Side-chain substitutions in a helical minibinder against MraZ

The starting design was a 64-residue minibinder whose two helices, joined by a short loop, lay against the transcriptional regulator MraZ of Natranaerobius thermophilus. All structures and binding outcomes described here were computed predictions, and none was measured experimentally.

Target sequence: MFMGEFRHSLDSKGRVIVPAKFRKGLGDNFVATRGLDNCIFVYPMNEWKVLEEKIRQLPLTKSDARAFSRFFLSGASECELDKQGRISLPSNLRDYAALQKDVVIIGVSNRVEIWSQEKWDNYQQQAESSFENIAEEIVDFDI

Starting binder sequence: SAAQEAVRRERKAQLKALFELLMRNAGDPEEVERILDQMRRVRDESRARMREVERREEAERRAQ

Folding the sequences together gives this model.
Amino acid sequence: MFMGEFRHSLDSKGRVIVPAKFRKGLGDNFVATRGLDNCIFVYPMNEWKVLEEKIRQLPLTKSDARAFSRFFLSGASECELDKQGRISLPSNLRDYAALQKDVVIIGVSNRVEIWSQEKWDNYQQQAESSFENIAEEIVDFDI
Amino acid sequence: SAAQEAVRRERKAQLKALFELLMRNAGDPEEVERILDQMRRVRDESRARMREVERREEAERRAQ
Repeated sequence: MFMGEFRHSLDSKGRVIVPAKFRKGLGDNFVATRGLDNCIFVYPMNEWKVLEEKIRQLPLTKSDARAFSRFFLSGASECELDKQGRISLPSNLRDYAALQKDVVIIGVSNRVEIWSQEKWDNYQQQAESSFENIAEEIVDFDI
Repeated sequence: SAAQEAVRRERKAQLKALFELLMRNAGDPEEVERILDQMRRVRDESRARMREVERREEAERRAQ
């Protein structure tokens, strides 16, 4: 179970400290992929394998099932912590999440999420002020 | 146009919500099928609404 919010900085090599509270739950190897709302989802390997198997069972004759599968699988990277407790984030995920120097790392039940600080603060501000918060479309990949 | 953007925005919001439901229900085949059917309906409705907007805008351009 992951919970909490932590503020850290991305270094020049695209690495960020994973909060010590989250390290045991993530384990030695874990998976980072694209998240909804243009953040990064990070799953412990056991949670990732459950999700991956369920994705594999989707009816791939349906275009929306293929889009869902491609969204999560094509961006996925196996990651590990270095000796200092840092994760090295692939450049495609840093670009997708528009990560800059300041990042926010949160625990959300079975996963960890990594957000640009600007996007996270904006998201929380809009959630507080109105129902009209519209996130960028993840499934608008065609046409 | 502003009308076209509104159609795209509504489609995006609806599909995002269904994507979240699919993620939560990925292990339940009956729910997966229901959600995928609903995603298809959202796209069909959005496409039909976009065609209506485009016809209206073309008629307006020809009248000018």

The binder's first helix set Phe19, Leu22 and Met23 against a hydrophobic patch formed by target Leu36, Phe41, Phe68, Phe71 and Phe72. Its second helix followed the target from Leu58 to Ala65, combining nonpolar packing with salt bridges to target Lys62 and Asp64. Each new design was made from the best one so far, termed the template, and compared with it.

The first design carried p.Leu15Phe + p.Glu33Arg. Binder Leu15, in the first helix, had no steady target contact, while Glu33, in the second, formed a salt bridge with target Lys62. The design ranked lower and could not be placed reliably on MraZ. Arginine may have been repelled by the lysine, although the two substitutions were not separated.

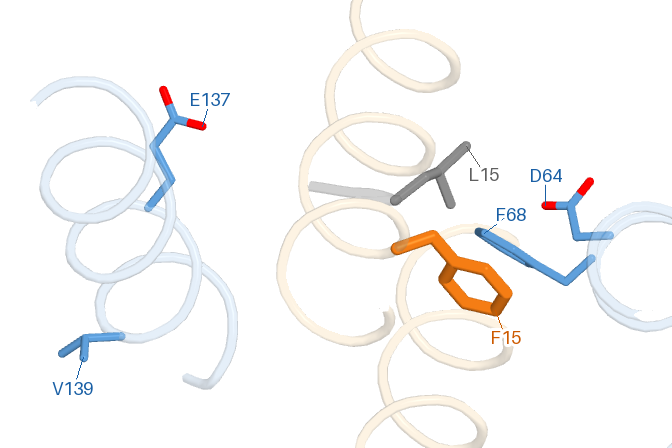
The p.Leu15Phe site, with the old side chain in gray, the new one in orange, and target residues including Asp64 and Phe68 in blue. In every panel, a dashed line is a polar contact in that particular model; the discussion ignores those that don't recur across predictions.

In p.Glu33Trp + p.Arg43Lys, both original residues made salt bridges, Glu33 to target Lys62 and Arg43 to target Asp64. Predicted affinity fell, and no dependable pose emerged. Lysine preserved a positive charge, so the loss of the acid at position 33 was the more obvious suspect.

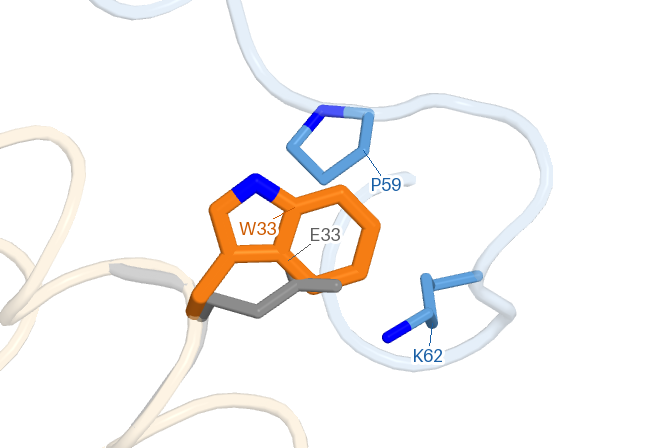
The p.Glu33Trp substitution, overlaid on the template pose near target Pro59 and Lys62.

The pair p.Leu15Phe + p.Leu36Phe enlarged the unengaged binder Leu15 together with binder Leu36, which rested against target Pro59, Lys62, Asp64 and Ala65. This design underperformed in silico. Its placement was too uncertain to show how either ring was accommodated.

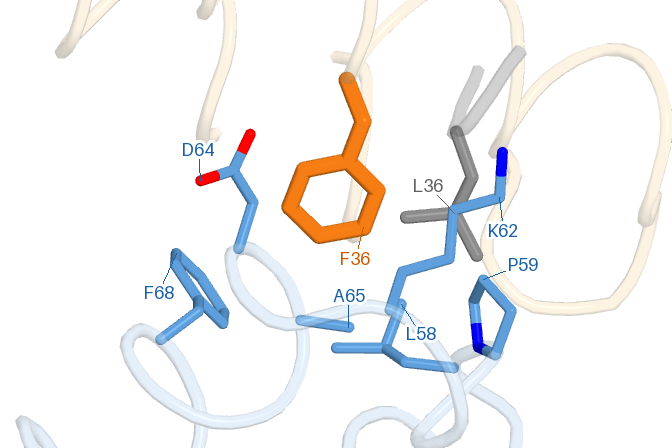
The p.Leu36Phe site among target Leu58, Pro59, Lys62 and Ala65.

With p.Arg11Lys + p.Leu36Ile, the same leucine beside target Pro59 became its isomer, and binder Arg11, which had no stable partner, stayed basic. The design was predicted to bind worse, with no settled orientation. Isoleucine branches closer to the backbone and may have suited the helix or its packing less well.

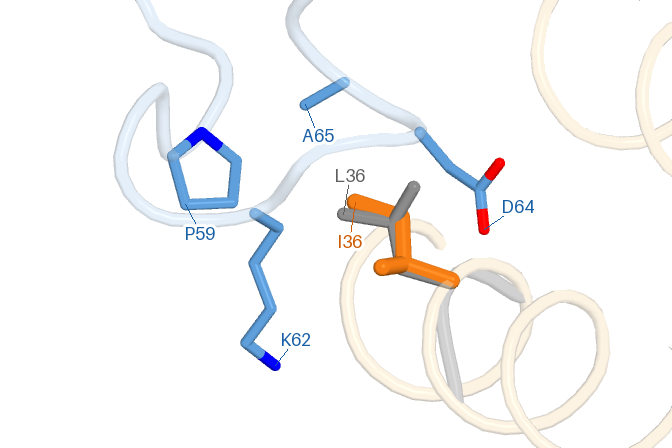
The p.Leu36Ile substitution on the template pose, with target Pro59, Lys62, Asp64 and Ala65.

The next design was p.Lys16Arg + p.Met23Lys. Binder Lys16 paired with target Asp37, and Met23 lay against target Leu36, Phe41, Phe68 and Phe72. The modelled interface deteriorated and lost its definition, plausibly because a charged lysine is costly to bury among hydrophobic residues.

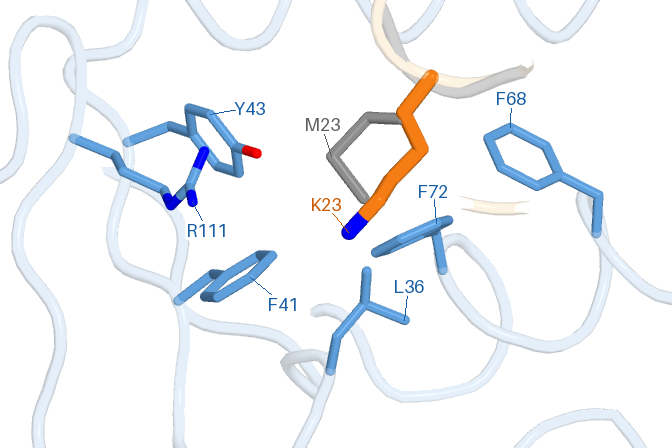
The p.Met23Lys substitution on the template pose, with target Leu36, Phe41, Phe68 and Phe72.

In p.Arg9Pro + p.Arg43Asp, binder Arg9 lacked a lasting contact, whereas Arg43 bridged to target Asp64. The result ranked lower, without a trustworthy pose. Proline could have disrupted the first helix, and aspartate would have set one negative charge against another.

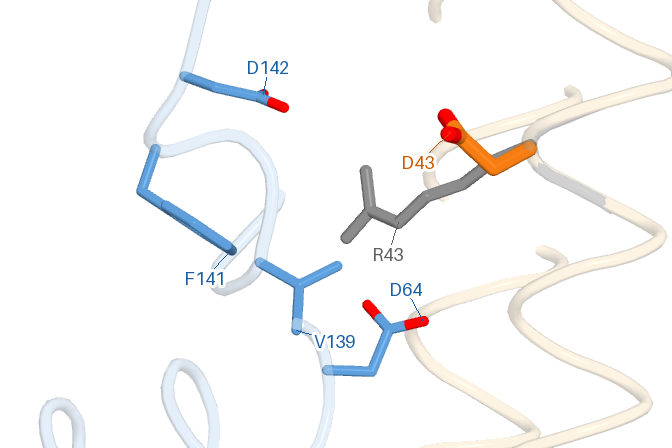
The p.Arg43Asp substitution on the template pose, near target Asp64 and Asp142.

The combination p.Gln14Glu + p.Phe19Leu altered binder Gln14, which made no consistent contact, and Phe19, which met target Leu36, Phe68 and Phe71. Predicted binding weakened, and the binder's position became uncertain. The smaller leucine probably covered the aromatic patch less fully.

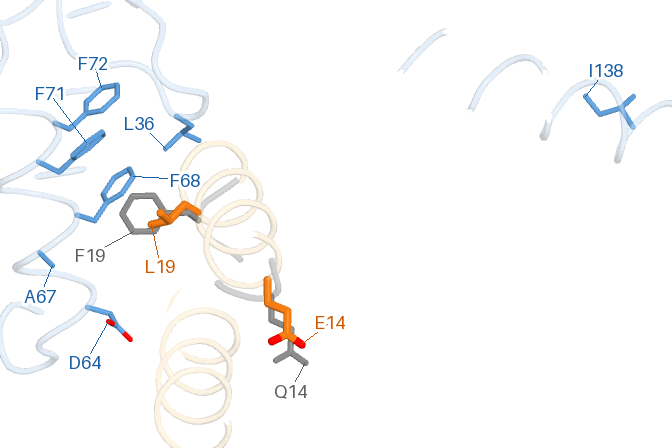
The p.Gln14Glu + p.Phe19Leu sites, with target Leu36, Phe68, Phe71 and Phe72.

For p.Arg24Lys + p.Leu36Phe, the residues replaced were binder Arg24, with no regular partner, and binder Leu36, seated by target Pro59 and Ala65. The design underperformed the template in silico. No reliable complex was obtained, so contacts offered no explanation.

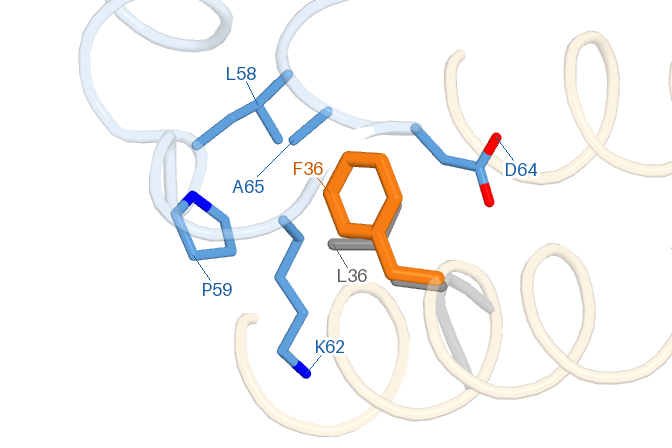
The p.Leu36Phe substitution on the template pose, with target Leu58, Pro59 and Lys62.

The design p.Lys12Tyr + p.Leu22Ile changed binder Lys12, which had no steady contact, and Leu22, which touched target Phe68. It ranked lower and its placement was unresolved. Altered branching beside that ring may have been unfavorable, but the tyrosine could also have contributed.

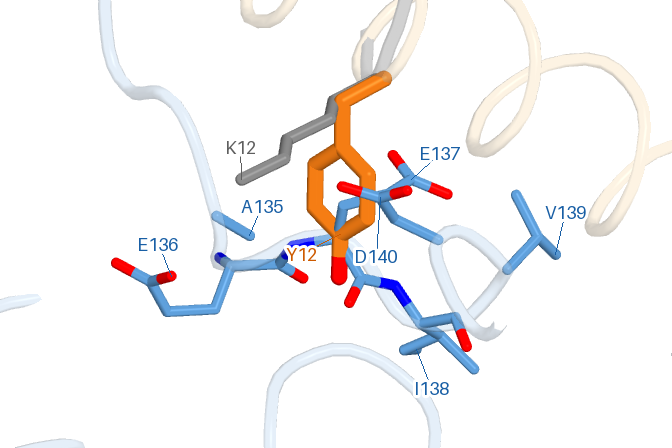
The p.Lys12Tyr substitution on the template pose, near target Ala135 to Asp140.

In p.Leu15Phe + p.Met39His, the unengaged binder Leu15 was replaced along with Met39, which lay against target Asp64. The modelled interface improved greatly, and this design became the template. The binder shifted, with Phe15 settling against target Leu36, Phe68 and Phe71 and His39 remaining against Asp64. Binder Leu18 reached target Phe68, Leu22 reached target Leu58, and Met23 gained a backbone hydrogen bond with target Lys54. In exchange, binder Phe19, Glu20 and Met23 lost their packing with target Phe71, Leu36 and Phe72, respectively. The added ring probably extended the aromatic cluster, while histidine may have offered the aspartate a more polar neighbor. Because Phe15 had also appeared in two lower-ranked designs, it could not be credited alone.

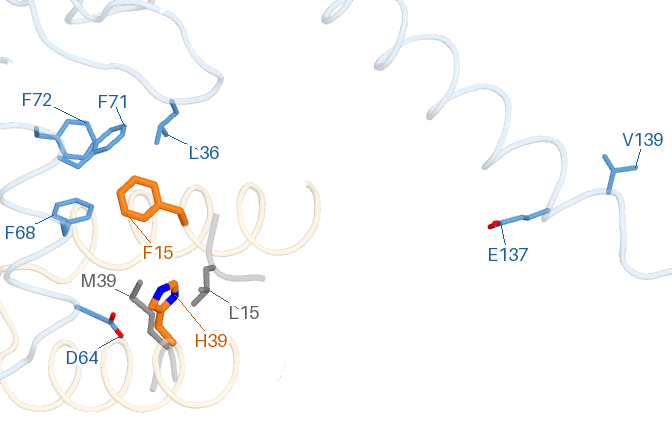
The p.Leu15Phe + p.Met39His sites, with target Leu36, Asp64, Phe68 and Phe71.

On this template, p.Ala26Phe + p.Arg43Asn replaced the loop alanine touching target Lys54 and the arginine paired with target Asp64. Predicted affinity fell. Binder Phe26 reached target Lys54 and Leu58, but Asn43 only grazed Asp64, and the backbone hydrogen bond of binder Met23 disappeared. Losing that bond and the salt bridge apparently outweighed the gains, which included a hydrogen bond from binder His39 to target Asp64.

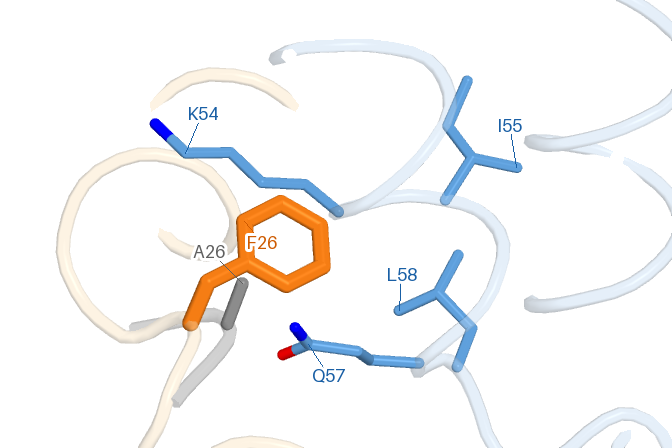
The p.Ala26Phe site beside target Lys54, Gln57 and Leu58.

Next came p.Lys16Met + p.Met23Tyr. Binder Lys16 touched target Leu36 and bridged to Asp37, while Met23 now lay among target Leu51, Lys54 and Phe68. The design ranked far lower. In a shifted pose, Met16 scarcely reached the lysine's former partners, Tyr23 packed only against target Leu51, and binder Phe15 and Leu18 both left target Phe68. The missing charge, the rigid tyrosine, or both may have unseated the first helix.

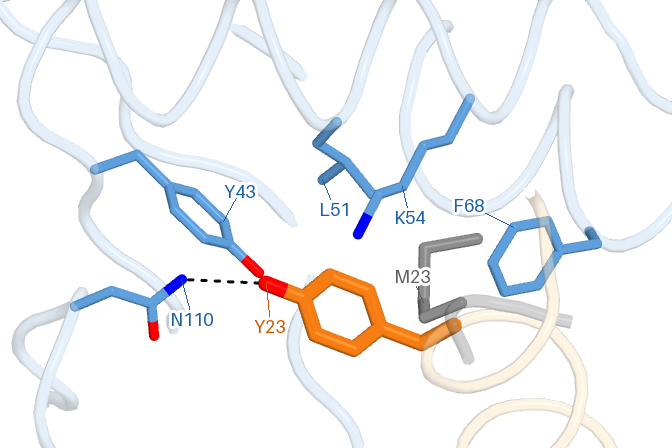
The p.Met23Tyr site, with target Leu51, Lys54 and Phe68.

The substitutions p.Lys12Val + p.His39Asn affected residues that rested against target Asp37 and Asp64, respectively. The design was predicted to bind worse. Yet Val12 met target Phe131, Ile134 and Ala135, and Asn39 hydrogen-bonded to target Asp64 and the backbone of Ile143. These added contacts did not explain the decline.

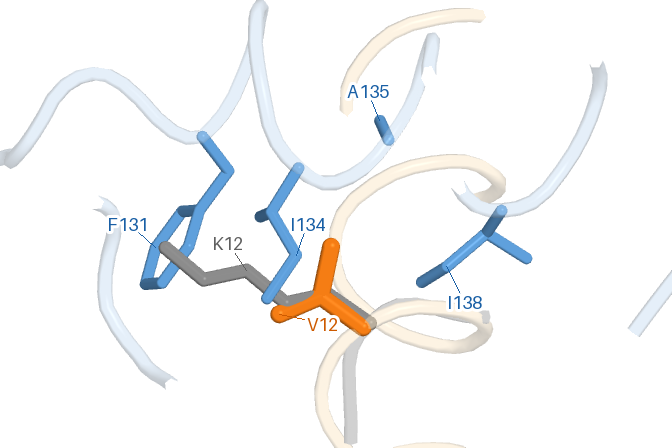
The p.Lys12Val site near target Phe131, Ile134 and Ala135, with the old binder overlaid on the new pose.

In p.Leu36Tyr + p.Arg40Ala, binder Leu36 still sat against target Pro59, Lys62, Asp64 and Ala65, and Arg40 lay near the like charge of target Lys62. The modelled interface deteriorated sharply, leaving no credible pose. Any relief of repulsion was evidently insufficient; burying the tyrosine hydroxyl or losing the long arginine side chain may have been costly.

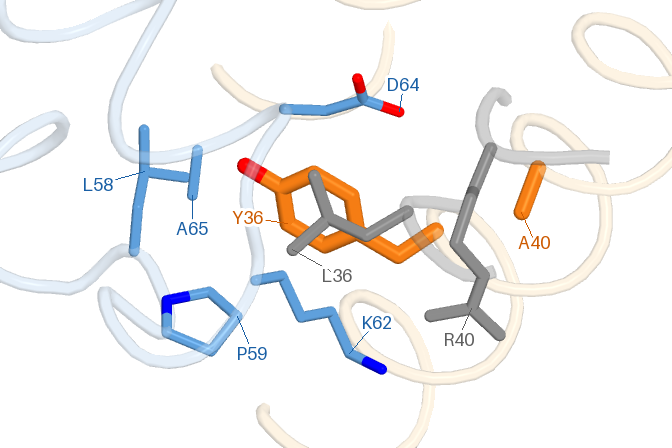
The p.Leu36Tyr + p.Arg40Ala sites, with target Pro59, Lys62 and Asp64.

The pair p.Lys16Glu + p.Gly27Lys changed the lysine bridging to target Asp37 and a loop glycine that brushed target Gln57. Predicted affinity fell steeply, and the binder could not be positioned with confidence. Glutamate would have faced another acid, and the loop may have depended on the flexibility of glycine.

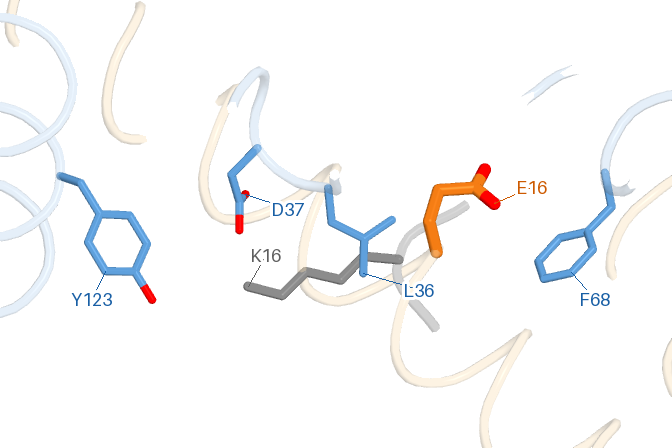
The p.Lys16Glu substitution on the template pose, with target Leu36 and Asp37.

With p.Lys16Leu + p.Leu18Trp, the same partner of target Asp37 was replaced alongside binder Leu18, which contacted target Phe68. This design underperformed by a wide margin in silico and had no well-defined pose. Loss of the salt bridge again offered a reason, though tryptophan might also have crowded the aromatic cluster.

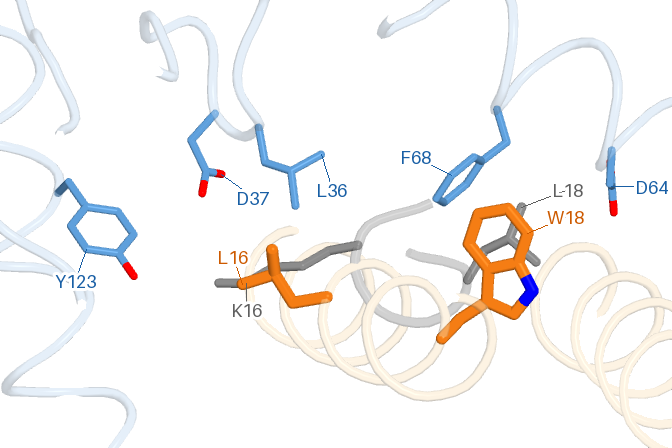
The p.Lys16Leu + p.Leu18Trp sites, with target Leu36, Asp37 and Phe68.

The design p.Lys12Arg + p.Met23Gln exchanged binder Lys12, beside target Asp37, and Met23, among target Leu51, Lys54 and Phe68. It ranked lower. Arg12 found no steady partner, and Gln23 kept the backbone hydrogen bond with target Lys54 but lost the packing. This suggested that the nonpolar character of methionine mattered as well as its length.

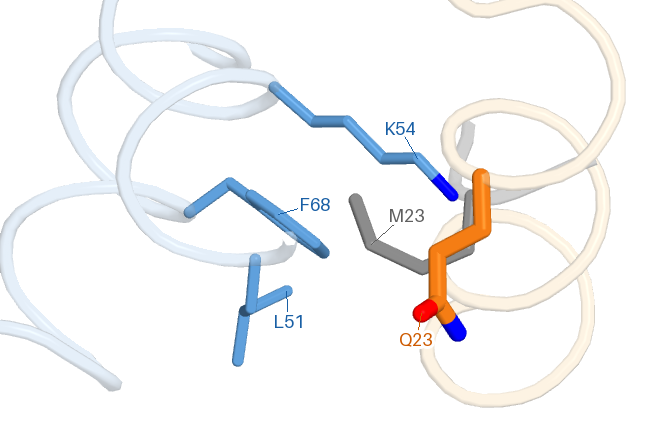
The p.Met23Gln site, with target Leu51, Lys54 and Phe68.

In p.Phe19Leu + p.Asp37Glu, binder Phe19 lay against target Leu36, Phe68 and Phe72, and binder Asp37 paired with target Lys62. The design was predicted to bind much worse. Leu19 still touched target Leu36 and Phe68 and reached Phe71, but Glu37 held no stable contact. Binder Phe15 lost target Leu36 and Phe68, and Leu18 also left that phenylalanine. The ring at position 19 may thus have supported its neighbors' packing, although the broken salt bridge could have mattered as much.

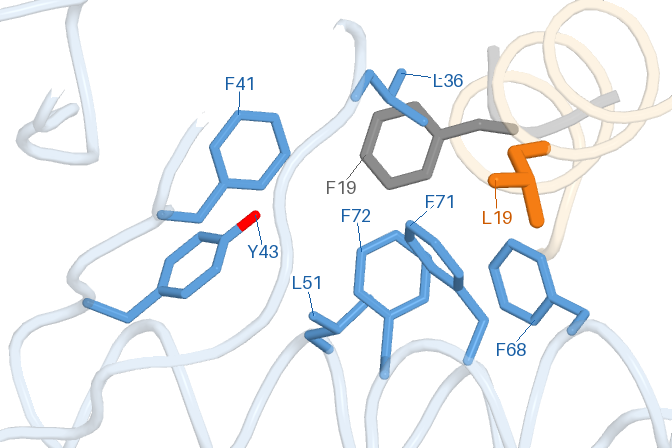
The p.Phe19Leu site among target Leu36, Phe68, Phe71 and Phe72.

The combination p.Leu36Phe + p.Arg43Lys replaced the leucine against target Pro59, Lys62, Asp64 and Ala65 and the arginine bridging to Asp64. It outperformed the template in silico, and both substitutions were kept. Phe36 retained the leucine's contacts and added target Leu58, while Lys43 preserved the salt bridge. Binder Arg40 gained a hydrogen bond to target Ser63 and a salt bridge with Asp64, and binder Phe15 reached target Phe72. Broader packing and a richer polar network were plausible causes. Each substitution had appeared in lower-ranked designs on the starting template, so the benefit probably depended on their pairing or on the shifted pose.

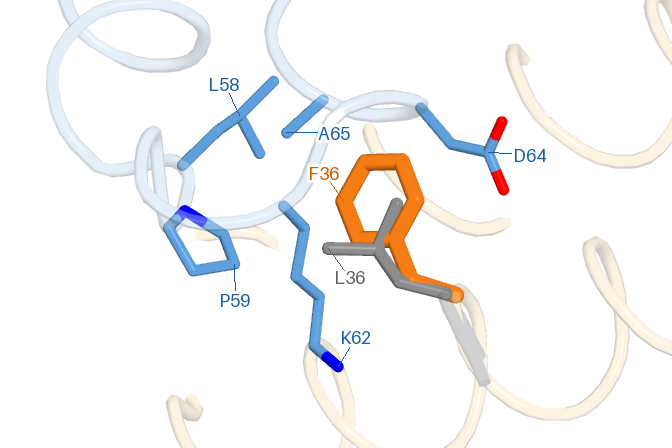
The p.Leu36Phe site, with target Leu58, Pro59, Lys62, Asp64 and Ala65.

This design was the best overall, differing from the start by p.Leu15Phe + p.Leu36Phe + p.Met39His + p.Arg43Lys. It ranked far higher than the starting design, and its interface was predicted with confidence.

Final binder sequence: SAAQEAVRRERKAQFKALFELLMRNAGDPEEVERIFDQHRRVKDESRARMREVERREEAERRAQ

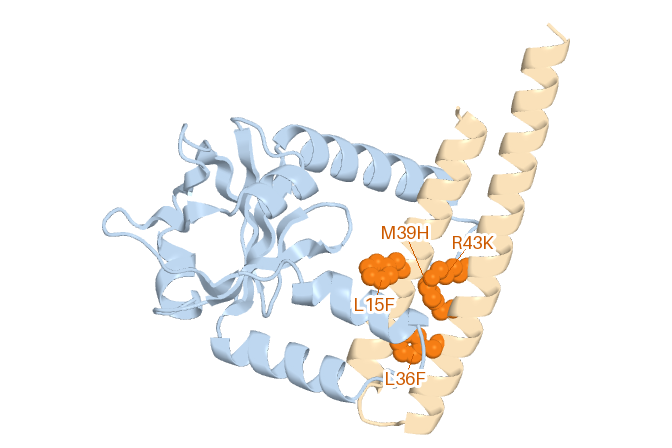
The whole final complex, with the target in pale blue, the binder in pale orange, and side chains that differ from the start as orange spheres.

The predictions favored a first helix that covered the target's Leu36, Phe68, Phe71 and Phe72 patch with phenylalanines at binder positions 15 and 19, supported by leucines at 18 and 22. They also favored a flexible, nonpolar methionine at 23 and a lysine at 16 facing target Asp37. On the second helix, they favored a hydrophobic residue at 36 beside target Pro59, with phenylalanine preferred only in the company of binder Phe15, His39 and Lys43. Around it, binder Glu33 and Asp37 complemented target Lys62, while binder His39, Arg40 and Lys43 gathered at target Asp64.

The predictions disfavored designs that removed or reversed the charge at binder positions 16, 33 or 43, shrank Phe19 to leucine, put lysine, glutamine or tyrosine at 23, or put isoleucine or tyrosine at 36. Since substitutions were always made in pairs, these preferences remained inferences about individual positions. Added contacts alone did not ensure a higher rank, and the best predicted binding came from extending aromatic packing while preserving the surrounding salt bridges.